User: A lone tyrosine sits among the valines and other mostly nonpolar residues of this site. The target is a secretion system C-terminal sorting domain-containing protein from an unclassified Mangrovimonas, possibly just one domain of it, and the binder is a nanobody.

Target: MENNQIDLAKITYSKFSKELKVKASQGTNLKNVSVYNVLGQRILNKTRLNSNETSLIFSRVENQSYVVVIESSEGVFSKIIALNNL

Starting nanobody: QVQLVESGGGLVQPGRSLRLSCAASGYSISRTVMAWYRQAPGKQRELVASISSDGSTVYADSVKGRFTISRDNGKNTVYLQMNSLKPEDTAVYYCNVFGEDYWGQGTQVTVSS

Computed backbone of the complex, before any changes:
């Protein structure tokens, strides 16, 4: 019962394919995915989505944290992710 | 309607501490990254600290080790504990849902002898 707040989407990064993958549960439509650096600047944006999953090409990852902001049919949520290009 | 209300600012001497609060209404912060920003006169707004729903944090280099961001999702509130304050910390401090355009009036922090 302490975990009644469920992650609405899983965020993963593959340094081999240079893809940031966002996958929500079945029945949740992604609408917009944005990636921000720690300075608050939006560095990636993919709009007009209509699927429970998407991928964004993110080729210039630095060893730092980023914020992913997701607009979905279930509302807006966001996560800090730590990425590594080594 | 989404409202963010910052409080806890004030005039303090260098080396002292302040704790800022940010109460959100009309929006649940439980699933989002919350952030504190600051803006000094004549400067651009800069990110100070951010906190994810899982408690992960990121700090600007200028405040690391002195400031601590925290959240209480039950009170829909975010905090910024500011220790060892310096004159260069003088600014209006704003909280924000990261990536959204919801801004309050901010709270003034002035560090001066």
């Amino acid at each position: 019962m302490e975990n009644n707040q469920i992650d609405l989407a899983k965020i993963t990064y593959s340094k081999f394919s240079k893809e940031l993958k966002v996958k929500a549960s079945q029945g949740t439509n992604l609408k917009n995915v944005s990636v921000y650096n720690v300075l608050g600047q939006r560095i990636l944006n993919k709009t007009r989505l209509n699927s429970n999953e998407t991928s964004l090409i993110f080729s210039r990852v630095e060893n730092q944290s980023y914020v992913v902001v997701i607009e979905s049919s279930e509302g807006v949520f966001s996560k800090i992710i730590a990425l590594n290009n080594l | 309607q989404v409202q963010l209300v910052e409080s806890g600012g004030g005039l303090v001497q260098p080396g002292r501490s302040l704790r800022l609060s940010c109460a959100a209404s009309g929006y649940s912060i439980s699933r989002t990254v919350m952030a504190w920003y600051r803006q000094a006169p004549g400067k651009q707004r800069e990110l100070v600290a951010s906190i994810s729903s899982d408690g992960s944090t990121v700090y600007a280099d200028s405040v690391k080790g002195r400031f601590t961001i925290s959240r209480d999702n039950g009170k829909n509130t975010v905090y910024l504990q500011m220790n060892s304050l310096k004159p260069e910390d003088t600014a209006v401090y704003y909280c924000n849902v990261f990536g959204e355009d919801y801004w309050g009036q901010g709270t003034q922090v002035t560090v001066s002898s």

How do they meet?

Model: All structures and binding changes here are computed predictions, not observations. Numbering is sequential along each chain, not by an antibody scheme. The tyrosine is the target's Y36, which the binder's F98 covers along with V67. Binder R31 and V33 hydrogen-bond to the target strand at S78, while binder S52 and V58 meet target I80. Each trial makes one mutation in the best design so far.

User: Start with T32D. Is predicted binding stronger or weaker?

Model: Much weaker. In CDR1, the binder's T32 grazes the target's V76, F77 and S78. With aspartate, the nanobody can't be placed reliably. A charge beside that largely nonpolar stretch is probably costly to shield from water.

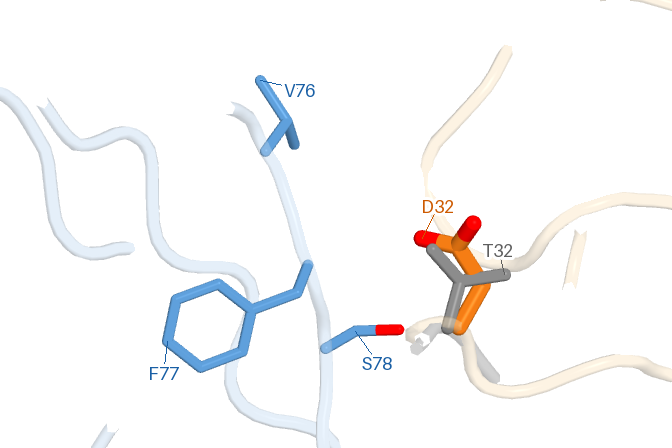
T32D beside target V76, F77 and S78, with the old side chain gray, the new one orange and target residues blue. Only one of the repeated predictions is pictured each time, with dashes for its possible hydrogen bonds; the discussion ignores those that don't recur across predictions.

User: Does the model make Y27F stickier to the target?

Model: No, less sticky. This CDR1 tyrosine only brushes the target's V76, yet removing its hydroxyl leaves the binding position uncertain. So light a contact doesn't explain the loss.

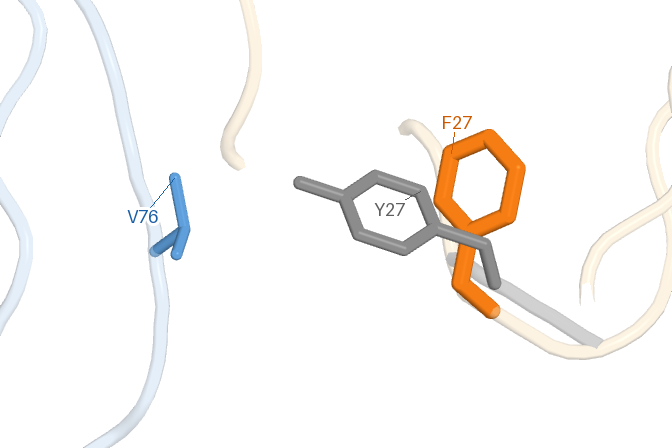
Y27F near target V76.

User: Going by the predictions, would I regret ordering S56A?

Model: No, predicted binding improves, so A56 is carried forward. Serine and alanine both make glancing contact with the target's I80 from CDR2, and the binder's L47 loses its contact with target V38. Shedding a hydroxyl near a nonpolar side chain may help, but the contacts show no clear cause.

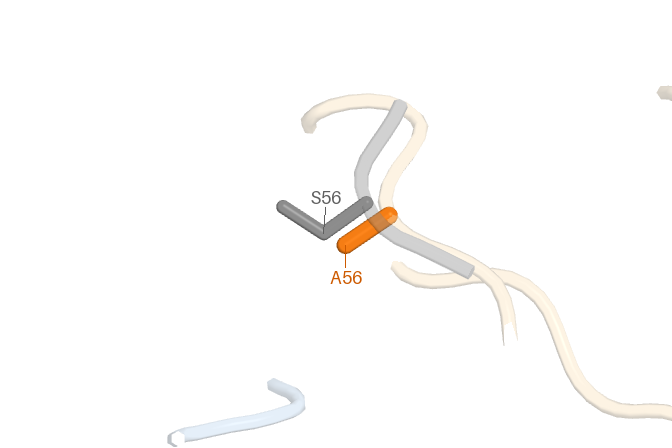
S56A, with no target residue close enough to be drawn.

User: Which word fits the computed binding of S50T, stronger or weaker?

Model: Weaker. Either residue at this CDR2 position just skims the target's I80. Binder L47 regains target V38 and binder F98 reaches target G40, so the contacts don't account for the decline. There may be little room for the added methyl.

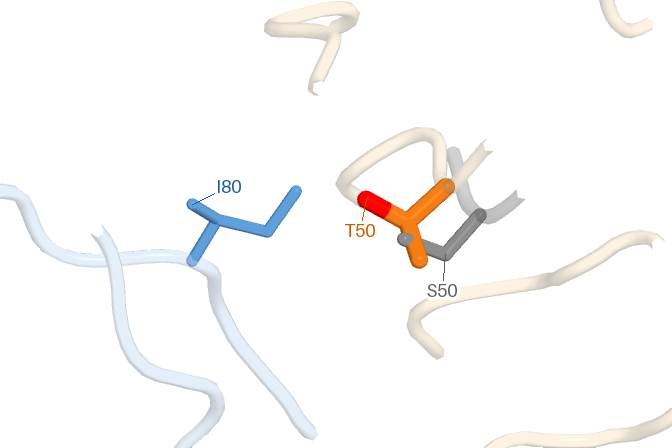
S50T next to target I80.

User: Is F98H expected to be stickier?

Model: No, far less sticky. The CDR3 phenylalanine rests against the target's Y36 and V67, and with histidine no dependable complex emerges. A smaller, more polar ring is probably a poor cover for that hydrophobic patch.

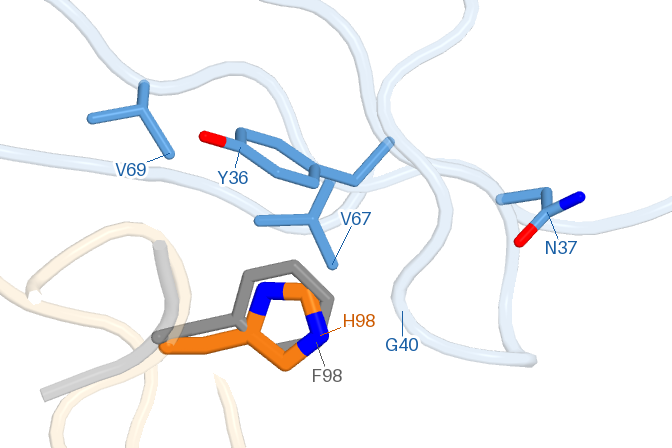
F98H with target Y36, G40, V67 and V69.

User: Would R31N be a regrettable order, binding-wise?

Model: Probably; predicted binding gets much worse. R31 in CDR1 lies against the target's L8 and F77, hydrogen-bonds to the backbone of E74, and pairs its own backbone with that of S78. With asparagine, the model can't settle on an arrangement. The shorter side chain may not reach the surrounding loops.

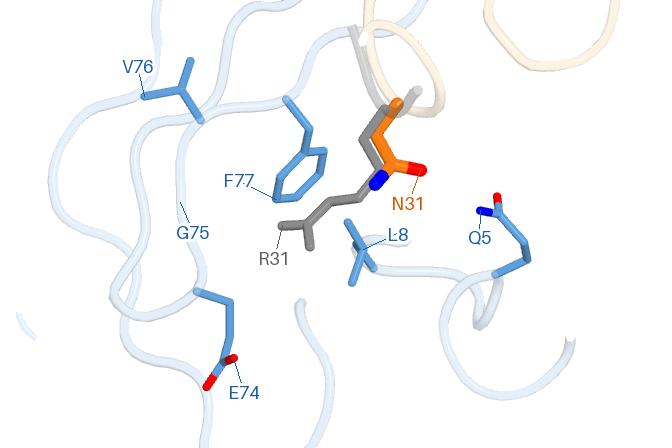
R31N among target L8, E74 and F77.

User: Stronger or weaker in the model for E100M?

Model: Weaker. The CDR3 glutamate lightly touches the target's V76, while methionine makes no lasting contact. The added hydrophobicity seems to find no partner, though the contacts say little more.

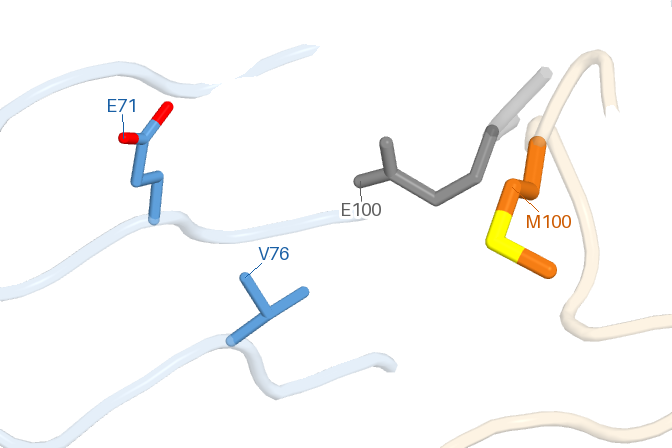
E100M near target E71 and V76.

User: Does V58I add any predicted stickiness?

Model: Yes, it is modelled as stickier, and I58 joins A56 in the best design so far. Valine at this CDR2 position sits against the target's V38 and I80. Isoleucine keeps both and extends to S65, while binder F98 gains target G40. The extra carbon plausibly fills spare room without giving up the branched shape.

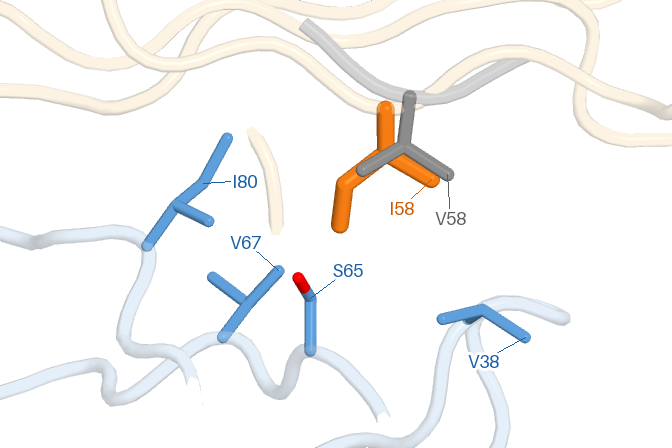
V58I with target V38, S65, V67 and I80.

User: Would the predictions make me regret I58F?

Model: Probably; computed binding drops sharply. Phenylalanine keeps the target's V38 but loses S65 and I80. Binder A56, which by now sits snugly against I80, loses it too, and binder L47 shifts from target L39 to V38. The ring seems too bulky for a space that suits isoleucine.

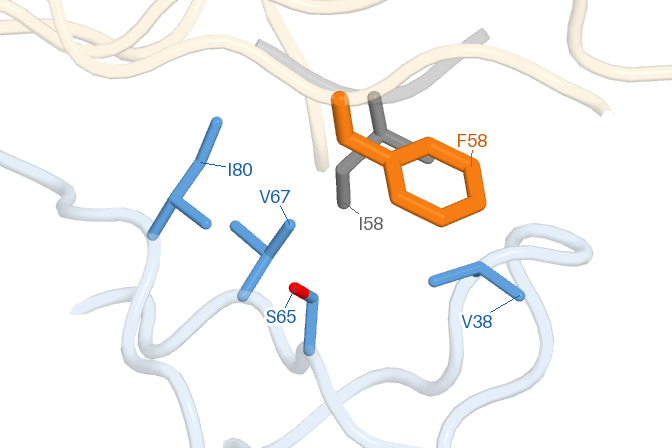
I58F with target V38, S65, V67 and I80.

User: And F98I: stronger or weaker predicted binding?

Model: Far weaker. Isoleucine still meets the target's Y36 and V67 but loses G40. Elsewhere, binder L47 gains target V38, and binder S52 loses its hydrogen bond to the backbone of I80. Replacing the flat ring may alter how the whole nanobody sits.

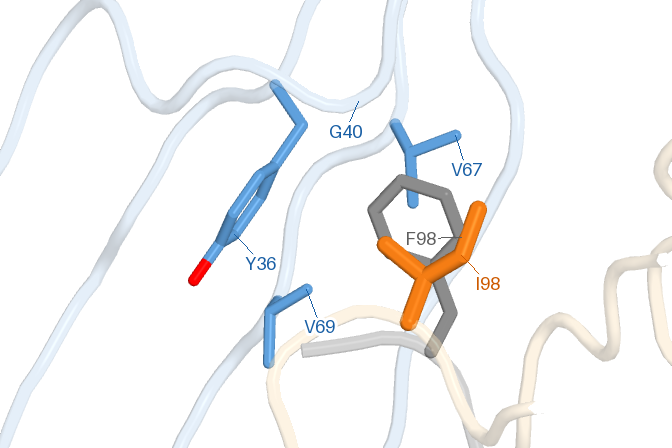
F98I against target Y36, G40, V67 and V69.

User: Does F98L come out stickier in the model?

Model: No, much less sticky. Phenylalanine spans the target's Y36, G40 and V67, whereas leucine leaves the docking unresolved. Taken with isoleucine, this suggests that hydrophobicity alone is not enough, and that the patch needs a broad, flat face.

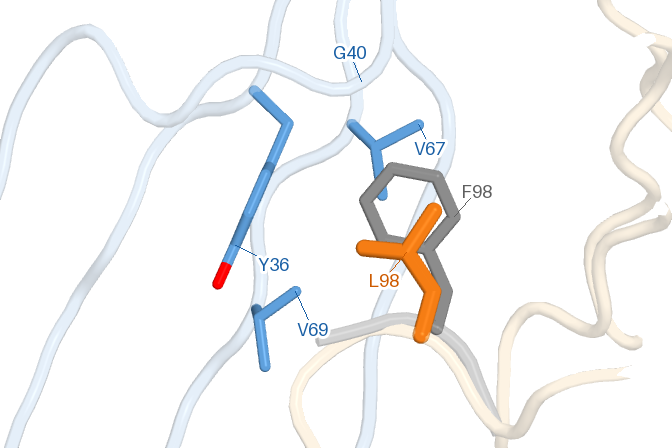
F98L against target Y36, G40, V67 and V69.

User: Is T32V an order I'd regret, for binding?

Model: No, predicted binding improves, and V32 is kept along with A56 and I58. Threonine's faint contacts with the target's V76, F77 and S78 give way to firm packing against V76. Valine has nearly the same shape, with a methyl in place of the hydroxyl, which likely suits that nonpolar neighbor.

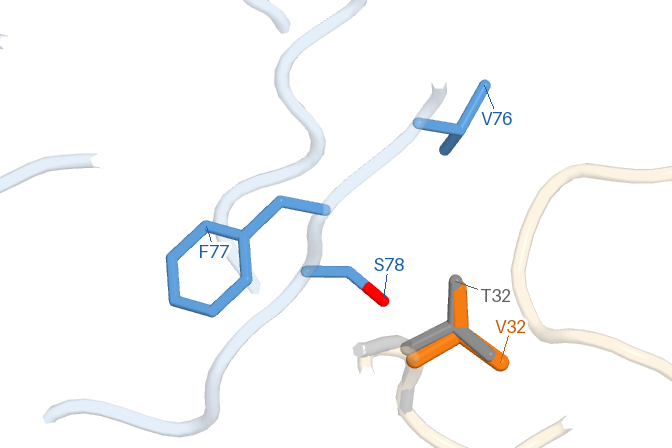
T32V beside target V76, F77 and S78.

User: Pick the word for S50F's modelled binding: stronger or weaker?

Model: Weaker, by a wide margin. Where serine only skims the target's I80, the ring presses against V38 and V67, and binder S53 gains a hydrogen bond to the backbone of target S78. But binder V33 and A56 both lose I80, and L47 loses target L39. As with threonine, I infer that extra bulk fits poorly here.

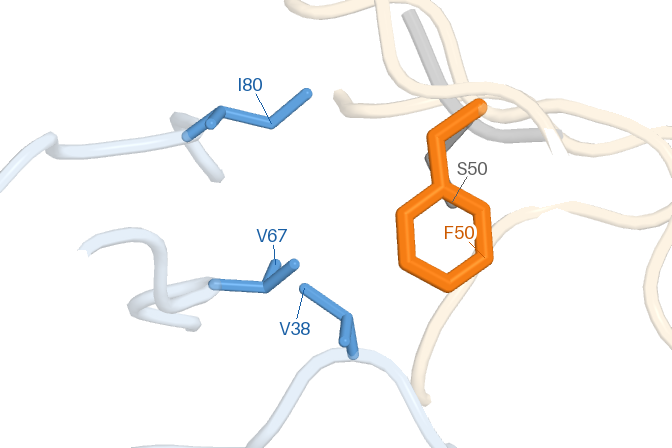
S50F among target V38, V67 and I80.

User: Is S52T predicted to make the binder stickier?

Model: No, far less sticky. S52 in CDR2 nestles against the target's I80 and hydrogen-bonds to its backbone. Threonine retains a hydroxyl, yet yields no trustworthy binding geometry. Its methyl may crowd the strand or turn the hydroxyl away.

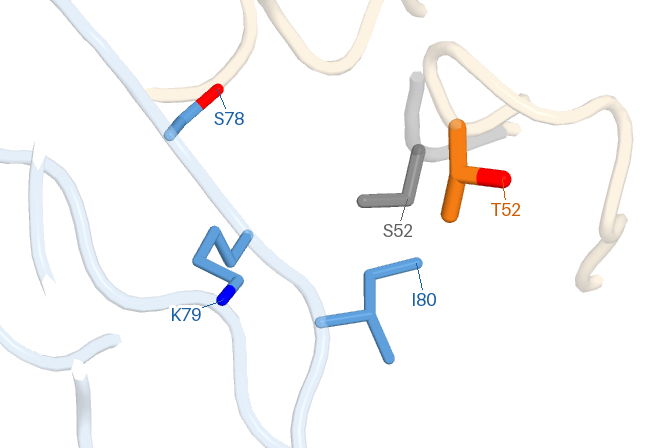
S52T beside target S78, K79 and I80.

User: Might I regret ordering V32S?

Model: Probably; computed binding gets worse. Valine's close fit against the target's V76 dwindles to slight contact with V76 and S78, although binder F98 gains target V69. Serine, threonine and aspartate all trail valine, which points to a preference for nonpolar surface here.

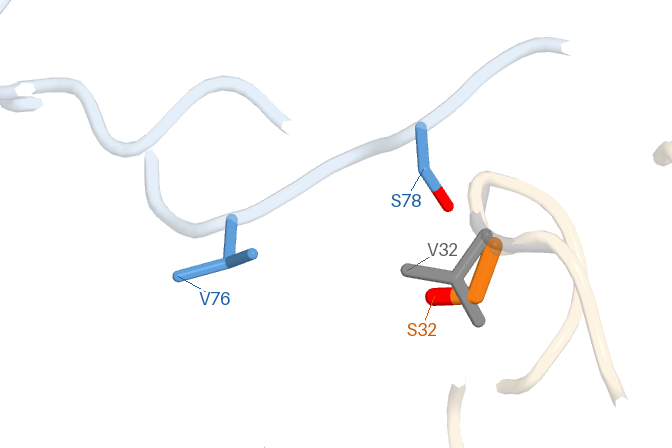
V32S near target V76 and S78.

User: Does the prediction call F98R stronger or weaker?

Model: Weaker. Phenylalanine fits closely against the target's Y36, G40 and V67, while arginine only brushes those residues, plus V69 and S78. The penalty is milder than for histidine, isoleucine or leucine, perhaps because its length and flat tip partly cover the patch.

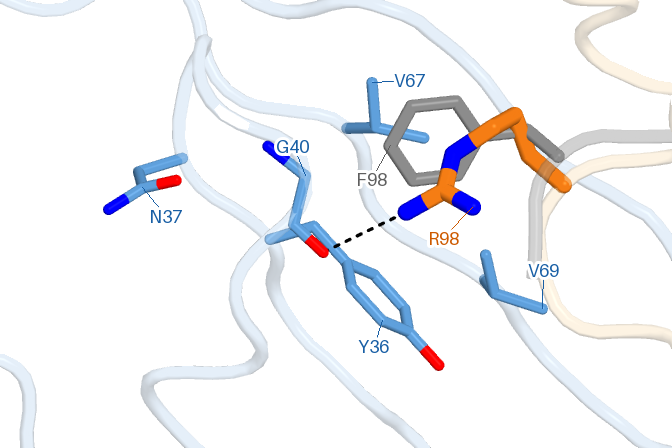
F98R with target Y36, G40, V67 and V69.

User: Is S53N any stickier, as modelled?

Model: No, about equally sticky, so serine stays. Neither side chain holds a steady contact with the target from this CDR2 position, which fits the indifference to a small polar swap.

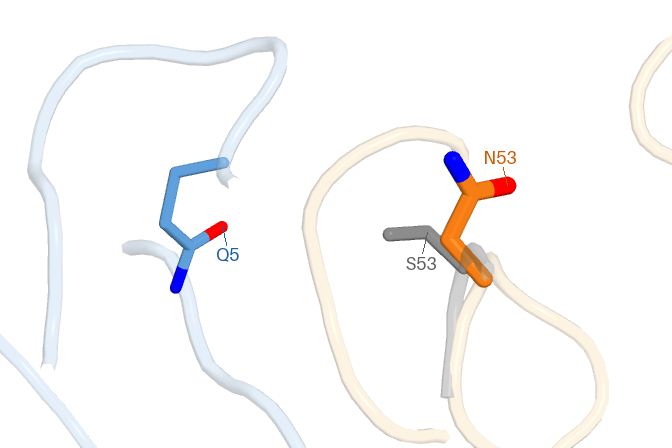
S53N with target Q5.

User: Would I regret R31Q, judging by predicted binding?

Model: Not really; it is expected to bind about the same, and arginine stays. Glutamine keeps the contact with the target's L8 and the backbone pairing with S78. It trades the hydrogen bond to E74 for bonds to the backbones of I6 and L8 and adds contact with F77, while binder L47 loses target L39. Given asparagine's result, reach seems to matter more than charge.

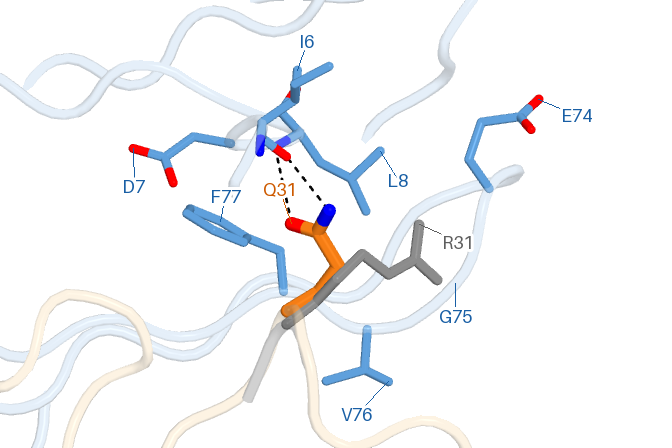
R31Q among target I6, L8, E74 and F77.

User: Which design is best overall?

Model: The one carrying T32V+S56A+V58I. It is predicted to bind far better than the starting nanobody, and its interface is modelled with confidence.

Final nanobody: QVQLVESGGGLVQPGRSLRLSCAASGYSISRVVMAWYRQAPGKQRELVASISSDGATIYADSVKGRFTISRDNGKNTVYLQMNSLKPEDTAVYYCNVFGEDYWGQGTQVTVSS

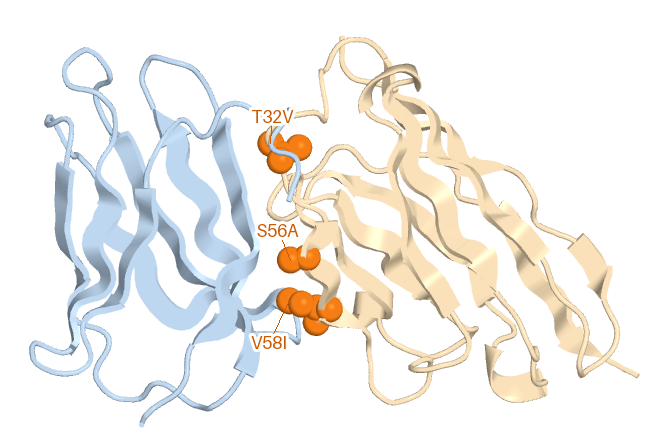
The whole final complex, with the target pale blue, the binder pale orange and the side chains that differ from the start as orange spheres.

User: So what does this target want from a binder?

Model: The predictions favor close nonpolar packing around a hydrogen-bonded strand edge. Binder positions 31 and 33 bond to the backbone of target S78, with a long polar side chain, arginine or glutamine, at 31. Binder V33 also lies against target V67, K79 and I80, though no trial varies it. Serine at binder position 52 supplies the hydrogen bond to the backbone of I80.

Around those bonds, the predictions favor phenylalanine at binder position 98 over target Y36, G40 and V67, valine at 32 against V76, alanine at 56 beside I80, and isoleucine at 58 among V38, S65 and I80. The binder's Y27 and E100 also outperform their tested replacements, for unclear reasons.

They disfavor polar or charged residues at binder position 32, a short amide at 31, added bulk at 50 or 52, a phenyl ring at 58, and every tested substitute for F98. The favored mutations each change little more than a hydroxyl or a methyl, so a precise fit appears to count for more than a large side chain.